A protein surface built mostly from β-strands poses a problem of mixed chemistry. Nonpolar side chains lie beside charged groups, amides and stretches of backbone, and a binder must cover the former while replacing the hydrogen bonds that the latter make with water. The target here, a head-tail adaptor protein from Nitrobacteraceae, presents such a surface to a nanobody (VHH). All structures and outcomes described here are computed, by assessing the interface of a predicted complex, and none is measured.

Target sequence: MIDPGRLNTRLTLETPVESGDGQGGVVRSFAPQNVVWAQLAPRAAREGVTADADGAVLRITITLRGGVALTRAHRLVDGARIYRIIAWRERDHGALIEIDAELHQSPSS

Starting nanobody: EVQLVESGGGLVQPGGSLTLSCAASGFTSGILAMAWYRQAPGKKRELVAGVDKGGDKWYMDSVKGRFTISRDNAKNSVYLQMNSLRAEDTAVYYCAAVARRSRLSVRQYWGQGTLVTVSS

Modelled complex:
Amino acid sequence: MIDPGRLNTRLTLETPVESGDGQGGVVRSFAPQNVVWAQLAPRAAREGVTADADGAVLRITITLRGGVALTRAHRLVDGARIYRIIAWRERDHGALIEIDAELHQSPSS
Amino acid sequence: EVQLVESGGGLVQPGGSLTLSCAASGFTSGILAMAWYRQAPGKKRELVAGVDKGGDKWYMDSVKGRFTISRDNAKNSVYLQMNSLRAEDTAVYYCAAVARRSRLSVRQYWGQGTLVTVSS
């Protein structure tokens, strides 16, 4: 259950894009496509849900308003935080999308 | 043919202001987002600010409060108002546009860049 006023975290939806590498191949990267407003809830704060046994990846639930067209190739970004989309489902008869995501920090290089 | 043409770069003293402009042409489908990137010598190109089709904006932390991005959807143009410029803002600034190439693919297009130099 989510209070609509709690969709107050600004994330950037990033889409994969392609560009040429100068040798007939392509380079893939991510580019910002649009802003979405979200609620983020760490899965460790949700009773009865355990993280993957390897423990290396933080799981988080991200809730958006419905009408956002997601694919598994998209990602959600907030500065250095990259949220990889694992799965999603509709809630409240399509008014909300609830996303299972993994938090990754941007590589420092 | 798709083109992005930047203008407005130049030399300015610290604390000064510049407005960058970018005009997009040749796009047959709508542009999903427009953005400014910058690249200083020896550094990676980095996102400075962007604006989506609905007018929502994003900024890198170091420019928030100093830079303002805006977009004129009718002219397919994007503008970057840069105030309180600092030496670290010196870079080549690139306009970028994200647009649908086909039903299944999205492509990012780049302009040629415009140089901004902030120096005494």

Numbering runs sequentially along each chain and follows no antibody scheme. In the starting model, the binder's CDR1 residues Leu32 and Ala33 rest against target Gln33, and its framework residue Leu47 meets target Pro32. From CDR2, Asp52, Asp56, Lys57 and Trp58 together reach target Arg10, Pro32, Asn34 and Val35. From CDR3, Val106 touches target Thr15 and Val17, and Gln108 also touches Val17. Each design is made from, and compared with, the best one so far, called the incumbent.

The edit W58G, in CDR2, is expected to reduce affinity. The tryptophan lies across target Pro32, Asn34 and Val35, whereas the glycine variant cannot be placed reliably on the target. Glycine removes the entire indole ring and loosens the backbone, and either change could account for the loss. The starting design remains the incumbent.

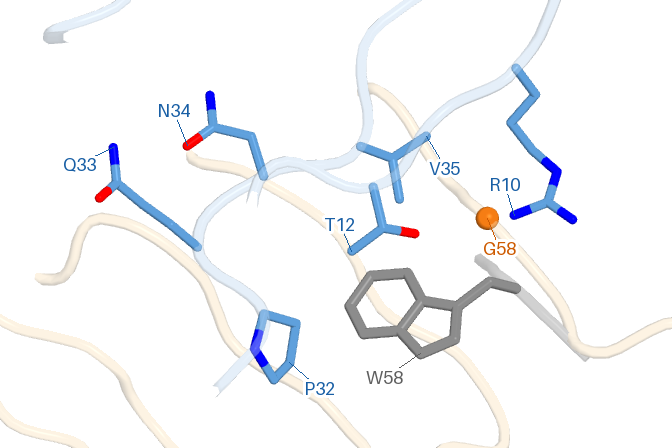
The W58G edit beside target Arg10, Thr12 and Pro32 through Val35, with the old side chain in gray, the new residue in orange and target residues in blue. Throughout, dashed lines are the polar contacts of just the one model drawn; the text goes by what most predictions agree on, which may be fewer bonds.

With K57T, one position earlier in CDR2, predicted affinity rises. Lysine and threonine both hydrogen-bond to target Arg10 through their backbone, so the contacts do not explain the gain. One possibility is that removing a positive charge near the arginine relieves repulsion, and threonine also suits an extended backbone. This design becomes the incumbent, and Thr57 is carried forward.

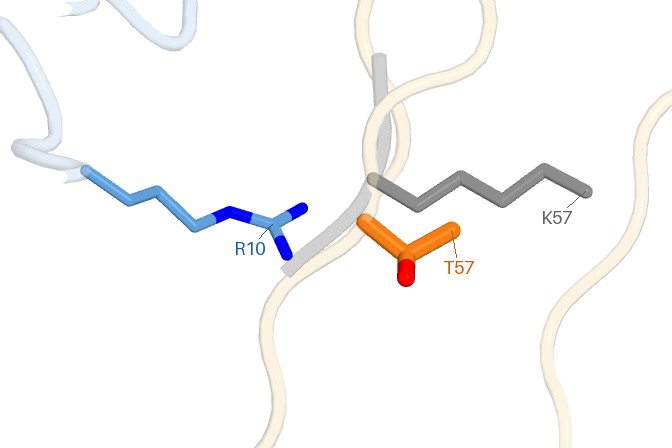
The K57T edit next to target Arg10.

The design A33M/D56Y/Q108F, with an edit in each CDR, ranks far lower. In the incumbent, these positions touch target Gln33, Val35 and Val17, respectively, but the variant has no dependable binding geometry. All three replacements are larger, which suggests crowding, although no single edit can be blamed. None is kept.

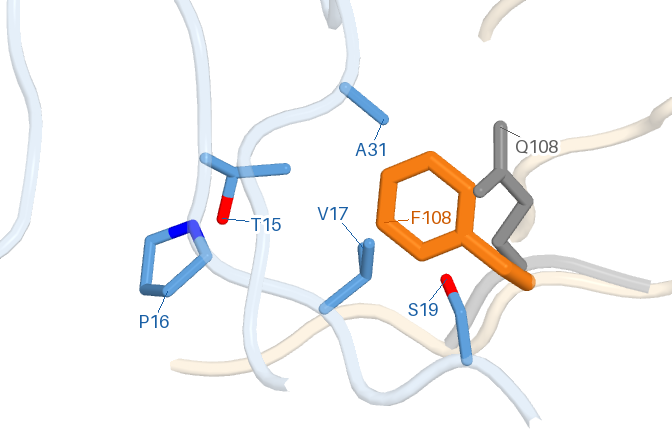
The Q108F edit, with the variant laid onto the incumbent's pose, near target Thr15, Pro16, Val17, Ser19 and Ala31.

T57I is predicted to be harmful. The incumbent's backbone hydrogen bond to target Arg10 gives way to an uncertain placement. Isoleucine is uncharged and β-branched like threonine, so those properties alone seem insufficient. Taken with the lysine result, this suggests a preference for a small, neutral, polar side chain, and Thr57 stays.

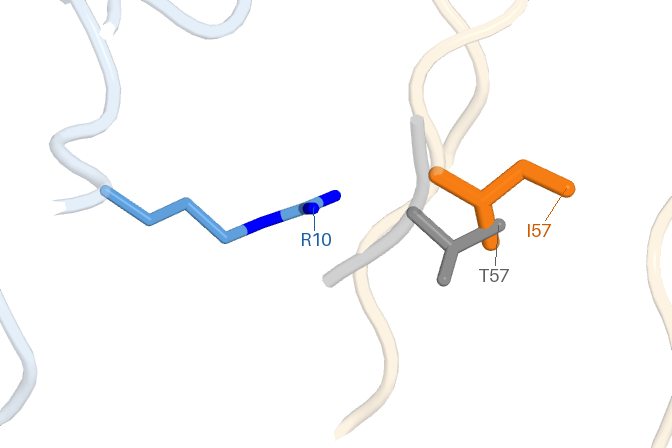
The T57I edit beside target Arg10.

Predicted affinity falls with Q108D in CDR3. Glutamine leans on target Val17, while the aspartate variant yields no trustworthy contacts. Aspartate is shorter by a methylene and carries a charge that is costly to shield from water, so it is plausibly a poorer neighbor for a valine. The binder keeps Gln108.

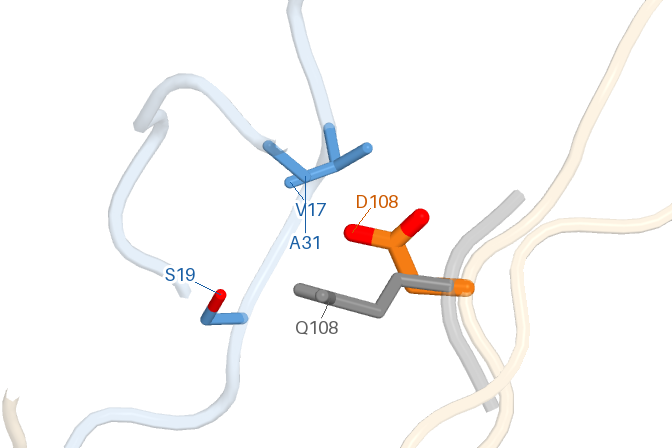
The Q108D edit, superimposed on the incumbent's pose, with target Val17, Ser19 and Ala31.

The CDR1 edit L32Y ranks lower than the incumbent. Tyrosine sits against target Gln33 just as leucine does, so no lost contact explains the result. The flat ring and its hydroxyl may simply fit this space less well than a branched aliphatic group. Keeping a contact does not guarantee keeping its quality, and the edit is dropped.

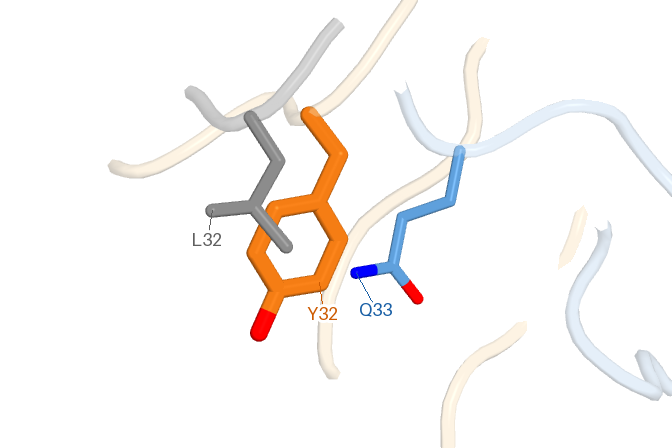
The L32Y edit next to target Gln33.

At the same position, L32Q is expected to reduce affinity sharply. Leucine's contact with target Gln33 has no clear counterpart, because the model no longer settles on a pose. Two glutamines could in principle hydrogen-bond, but exposed amides are already well served by water. Since tyrosine costs less than glutamine, nonpolar surface appears useful here, whether for touching the target or for organizing CDR1. Leu32 stays.

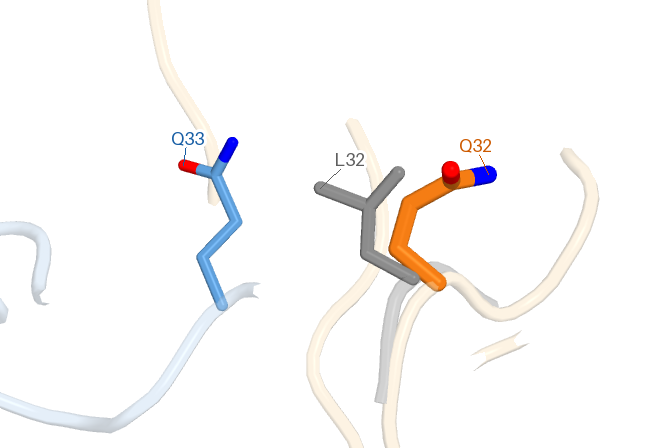
The L32Q edit, overlaid on the incumbent's pose, beside target Gln33.

A33T, next along CDR1, is predicted to be harmful. Alanine nestles against target Gln33, and with threonine the arrangement of the complex becomes doubtful. Branching close to the backbone may demand more room than is available. That reading agrees with the earlier design containing Met33, though other edits accompanied it. The binder retains Ala33.

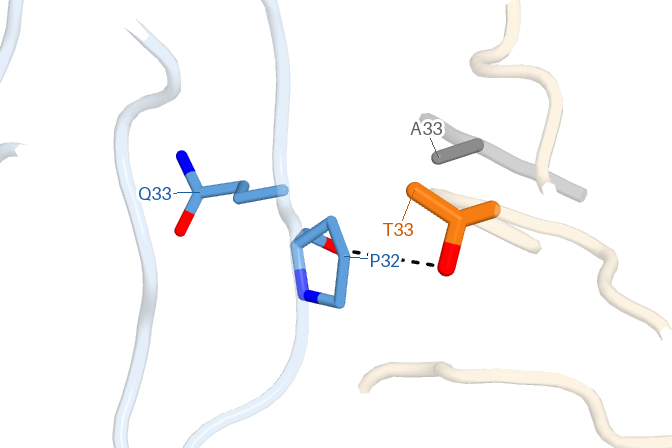
The A33T edit with target Pro32 and Gln33.

W58A lowers predicted affinity. In the current incumbent, Trp58 covers target Pro32 and Val35, whereas the alanine variant finds no reliable seat. Alanine does not loosen the backbone as glycine does, so the missing ring is the likelier common cause of both losses. The tryptophan is kept.

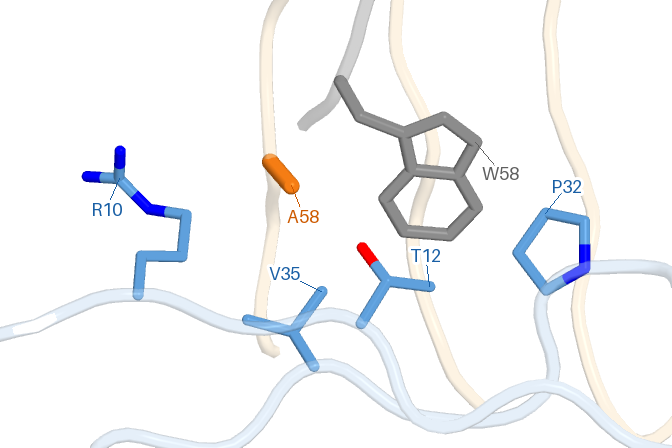
The W58A edit among target Arg10, Thr12, Pro32 and Val35.

For D52S/D56V/Q108W, predicted affinity falls steeply. In the incumbent, Asp52 touches target Asn34 and hydrogen-bonds to the backbone of Val35, while the binder's Asp56 and Gln108 meet target Val35 and Val17. None of these contacts can be followed into the poorly defined variant complex. Serine may be too short for the hydrogen bond, or tryptophan too bulky for its site, but the effects cannot be separated. The incumbent stands.

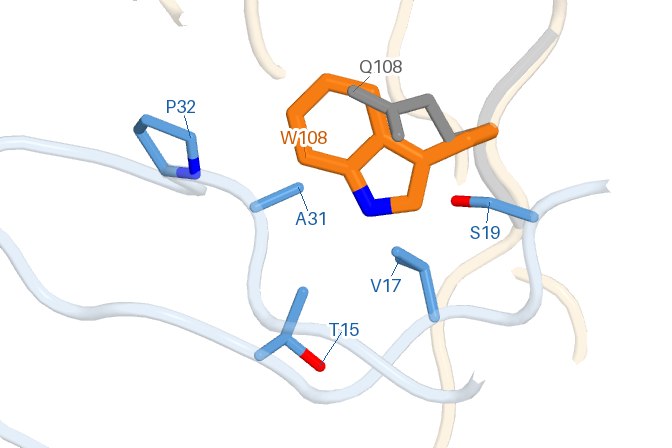
The Q108W edit, with the variant placed on the incumbent's pose, near target Thr15, Val17, Ser19, Ala31 and Pro32.

The combination L32G/D52L/D56E ranks far lower. The original residues engage the target stretch from Gln33 to Val35, and the variant's position there is unresolved. Glycine strips away the side chain that meets target Gln33, and a leucine side chain cannot accept the hydrogen bond made by binder Asp52. Both are reasonable suspects, but this design isolates none of its edits, and all are discarded.

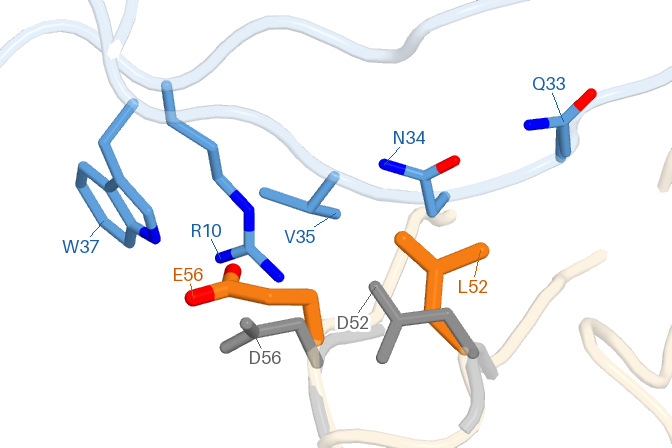
The D52L/D56E edits, laid onto the incumbent's pose, with target Arg10, Gln33, Asn34, Val35 and Trp37.

W58G, now made in the Thr57 background, is predicted to be very harmful. The ring that covers target Pro32 and Val35 is gone, and no convincing pose emerges. The gain at binder position 57 evidently does not make its aromatic neighbor dispensable, so Trp58 remains.

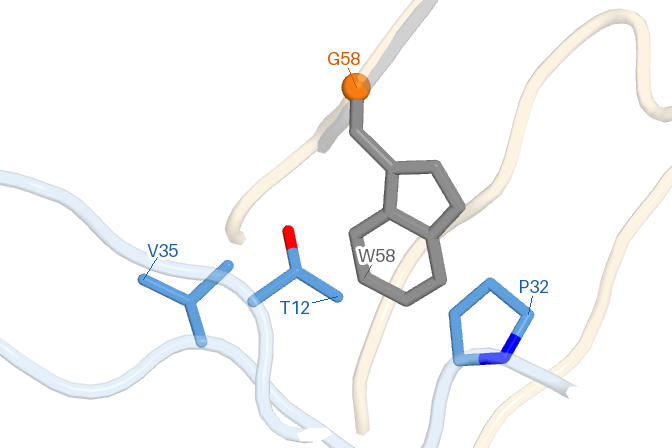
The W58G edit, superimposed on the incumbent's pose, near target Thr12, Pro32 and Val35.

On its own, D56E leaves predicted affinity about the same. Glutamate rests against target Val35 as aspartate does, with the same charge and an extra methylene. This tolerance suggests that the large loss with L32G/D52L/D56E owes more to the other two edits. The incumbent is unchanged.

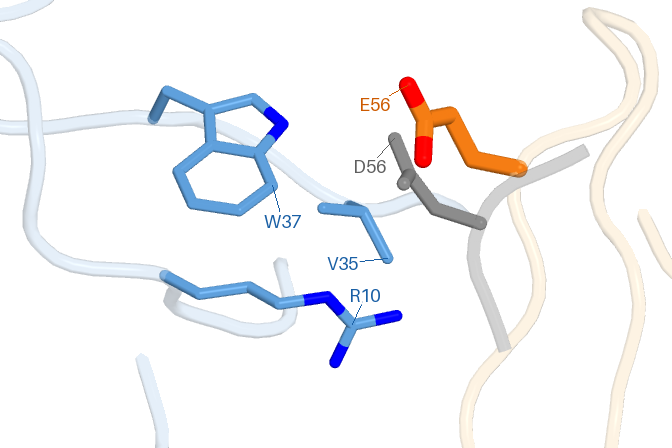
The D56E edit beside target Arg10, Val35 and Trp37.

L32A/D52V/V98D is expected to reduce affinity greatly. Before the edits, binder Leu32 and Asp52 engage target Gln33 through Val35, and Val98 in CDR3 only grazes target Thr15, Ala31 and Pro32. Afterward, the docking is too uncertain to read. The design trims a nonpolar side chain, removes a hydrogen-bond acceptor and puts a charge near largely nonpolar groups, any of which could contribute. It is set aside.

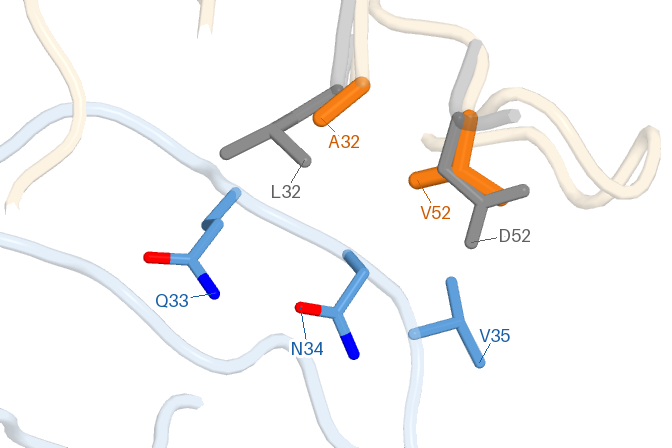
The L32A/D52V edits, overlaid on the incumbent's pose, with target Gln33, Asn34 and Val35.

The CDR3 edit A99V is predicted to be helpful. Neither alanine nor valine makes a consistent contact with the target, so direct contacts offer no explanation. Elsewhere, binder Trp58 regains the contact with target Asn34 seen in the starting model, and binder Val106 loses touch with target Thr15. Valine may act indirectly, by restricting the shape of the loop. The new incumbent carries K57T/A99V.

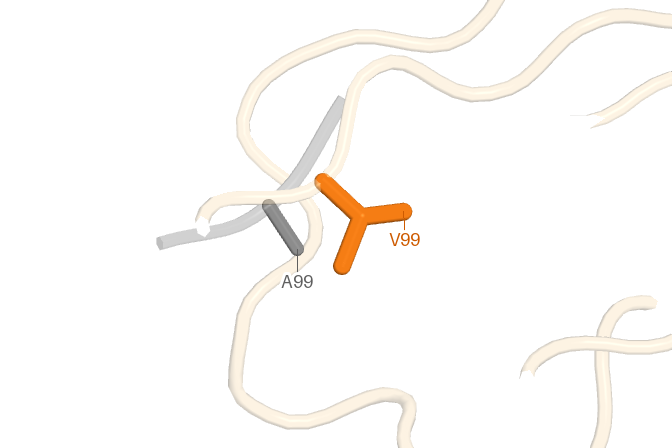
The A99V edit, with no target residue close enough to be drawn.

G50A/D56L/V106A is expected to enhance affinity. In CDR2, Ala50 reaches target Pro32, where glycine has no lasting contact, and Leu56 replaces a carboxylate with a hydrocarbon against target Val35. In CDR3, Ala106 gives up valine's contact with target Val17 but keeps the incumbent's backbone-to-backbone hydrogen bond with target Glu18.

Nearby residues adjust as well. Binder Thr57 adds a hydrogen bond to target Arg10, and binder Trp58 trades target Pro32 and Asn34 for Arg10 and Thr12. Better nonpolar matching around CDR2 is a plausible reason for the gain, but the credit belongs to the edits as a set, and all are carried forward.

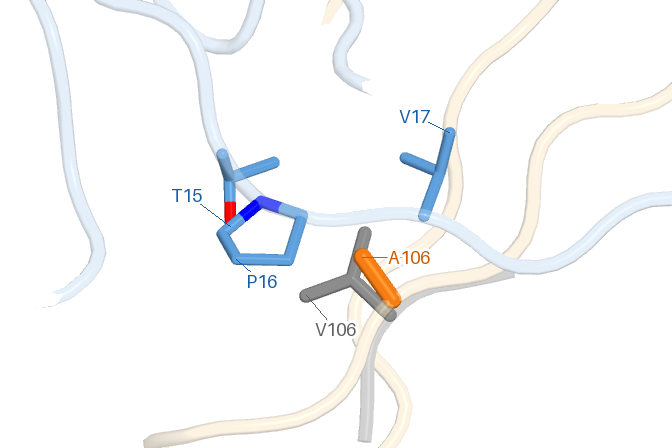
The V106A edit near target Thr15, Pro16 and Val17.

The best design overall is therefore G50A/D56L/K57T/A99V/V106A, which ranks far higher than the start and has a confidently predicted interface.

Its sequence is: EVQLVESGGGLVQPGGSLTLSCAASGFTSGILAMAWYRQAPGKKRELVAAVDKGGLTWYMDSVKGRFTISRDNAKNSVYLQMNSLRAEDTAVYYCAAVVRRSRLSARQYWGQGTLVTVSS

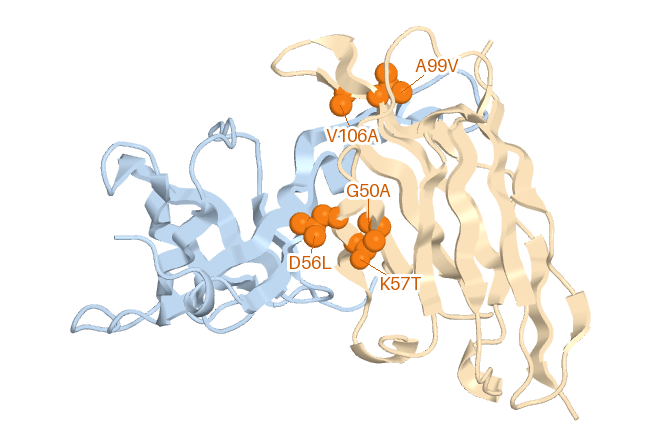
The whole final complex, with the target in pale blue, the binder in pale orange and the side chains that differ from the start as orange spheres.

Against this target, the predictions favor a binder that combines closely fitted nonpolar contacts with hydrogen bonds to the strand backbones. CDR2 carries much of the interface. Position 58 favors a large aromatic side chain: in the final model, the tryptophan touches target Arg10, Leu11, Thr12, Val35, Asp78 and Gly79, and hydrogen-bonds to Asp78. Position 57 favors small, polar threonine beside target Arg10. Binder Asp52 supplies a hydrogen bond to the backbone of target Val35, and every design that replaces it ranks far lower, though always with other edits present. Position 56 accepts either acid, and leucine there belongs to the best combination, in which the binder's Ala50 joins Leu47 against target Pro32.

In CDR1, the predictions favor alanine at 33, against target Gln33, and leucine at 32, although that leucine is not among the final contacts. In CDR3, they favor valine at 99, apparently for an indirect role. The final model has binder Arg100 hydrogen-bonding to target Thr15 and Gln33, while the backbones of Ala106 and Gln108 pair with that of target Glu18. Gln108 also touches target Val17 and makes a backbone hydrogen bond to target Ser19.

The changes to avoid, by these predictions, are a tiny residue at binder position 58, lysine or isoleucine at 57, glutamine or tyrosine at 32, threonine at 33 and aspartate at 108. Aromatic residues at 108 and replacements for Asp52 also look unfavorable, on the weaker evidence of combined edits.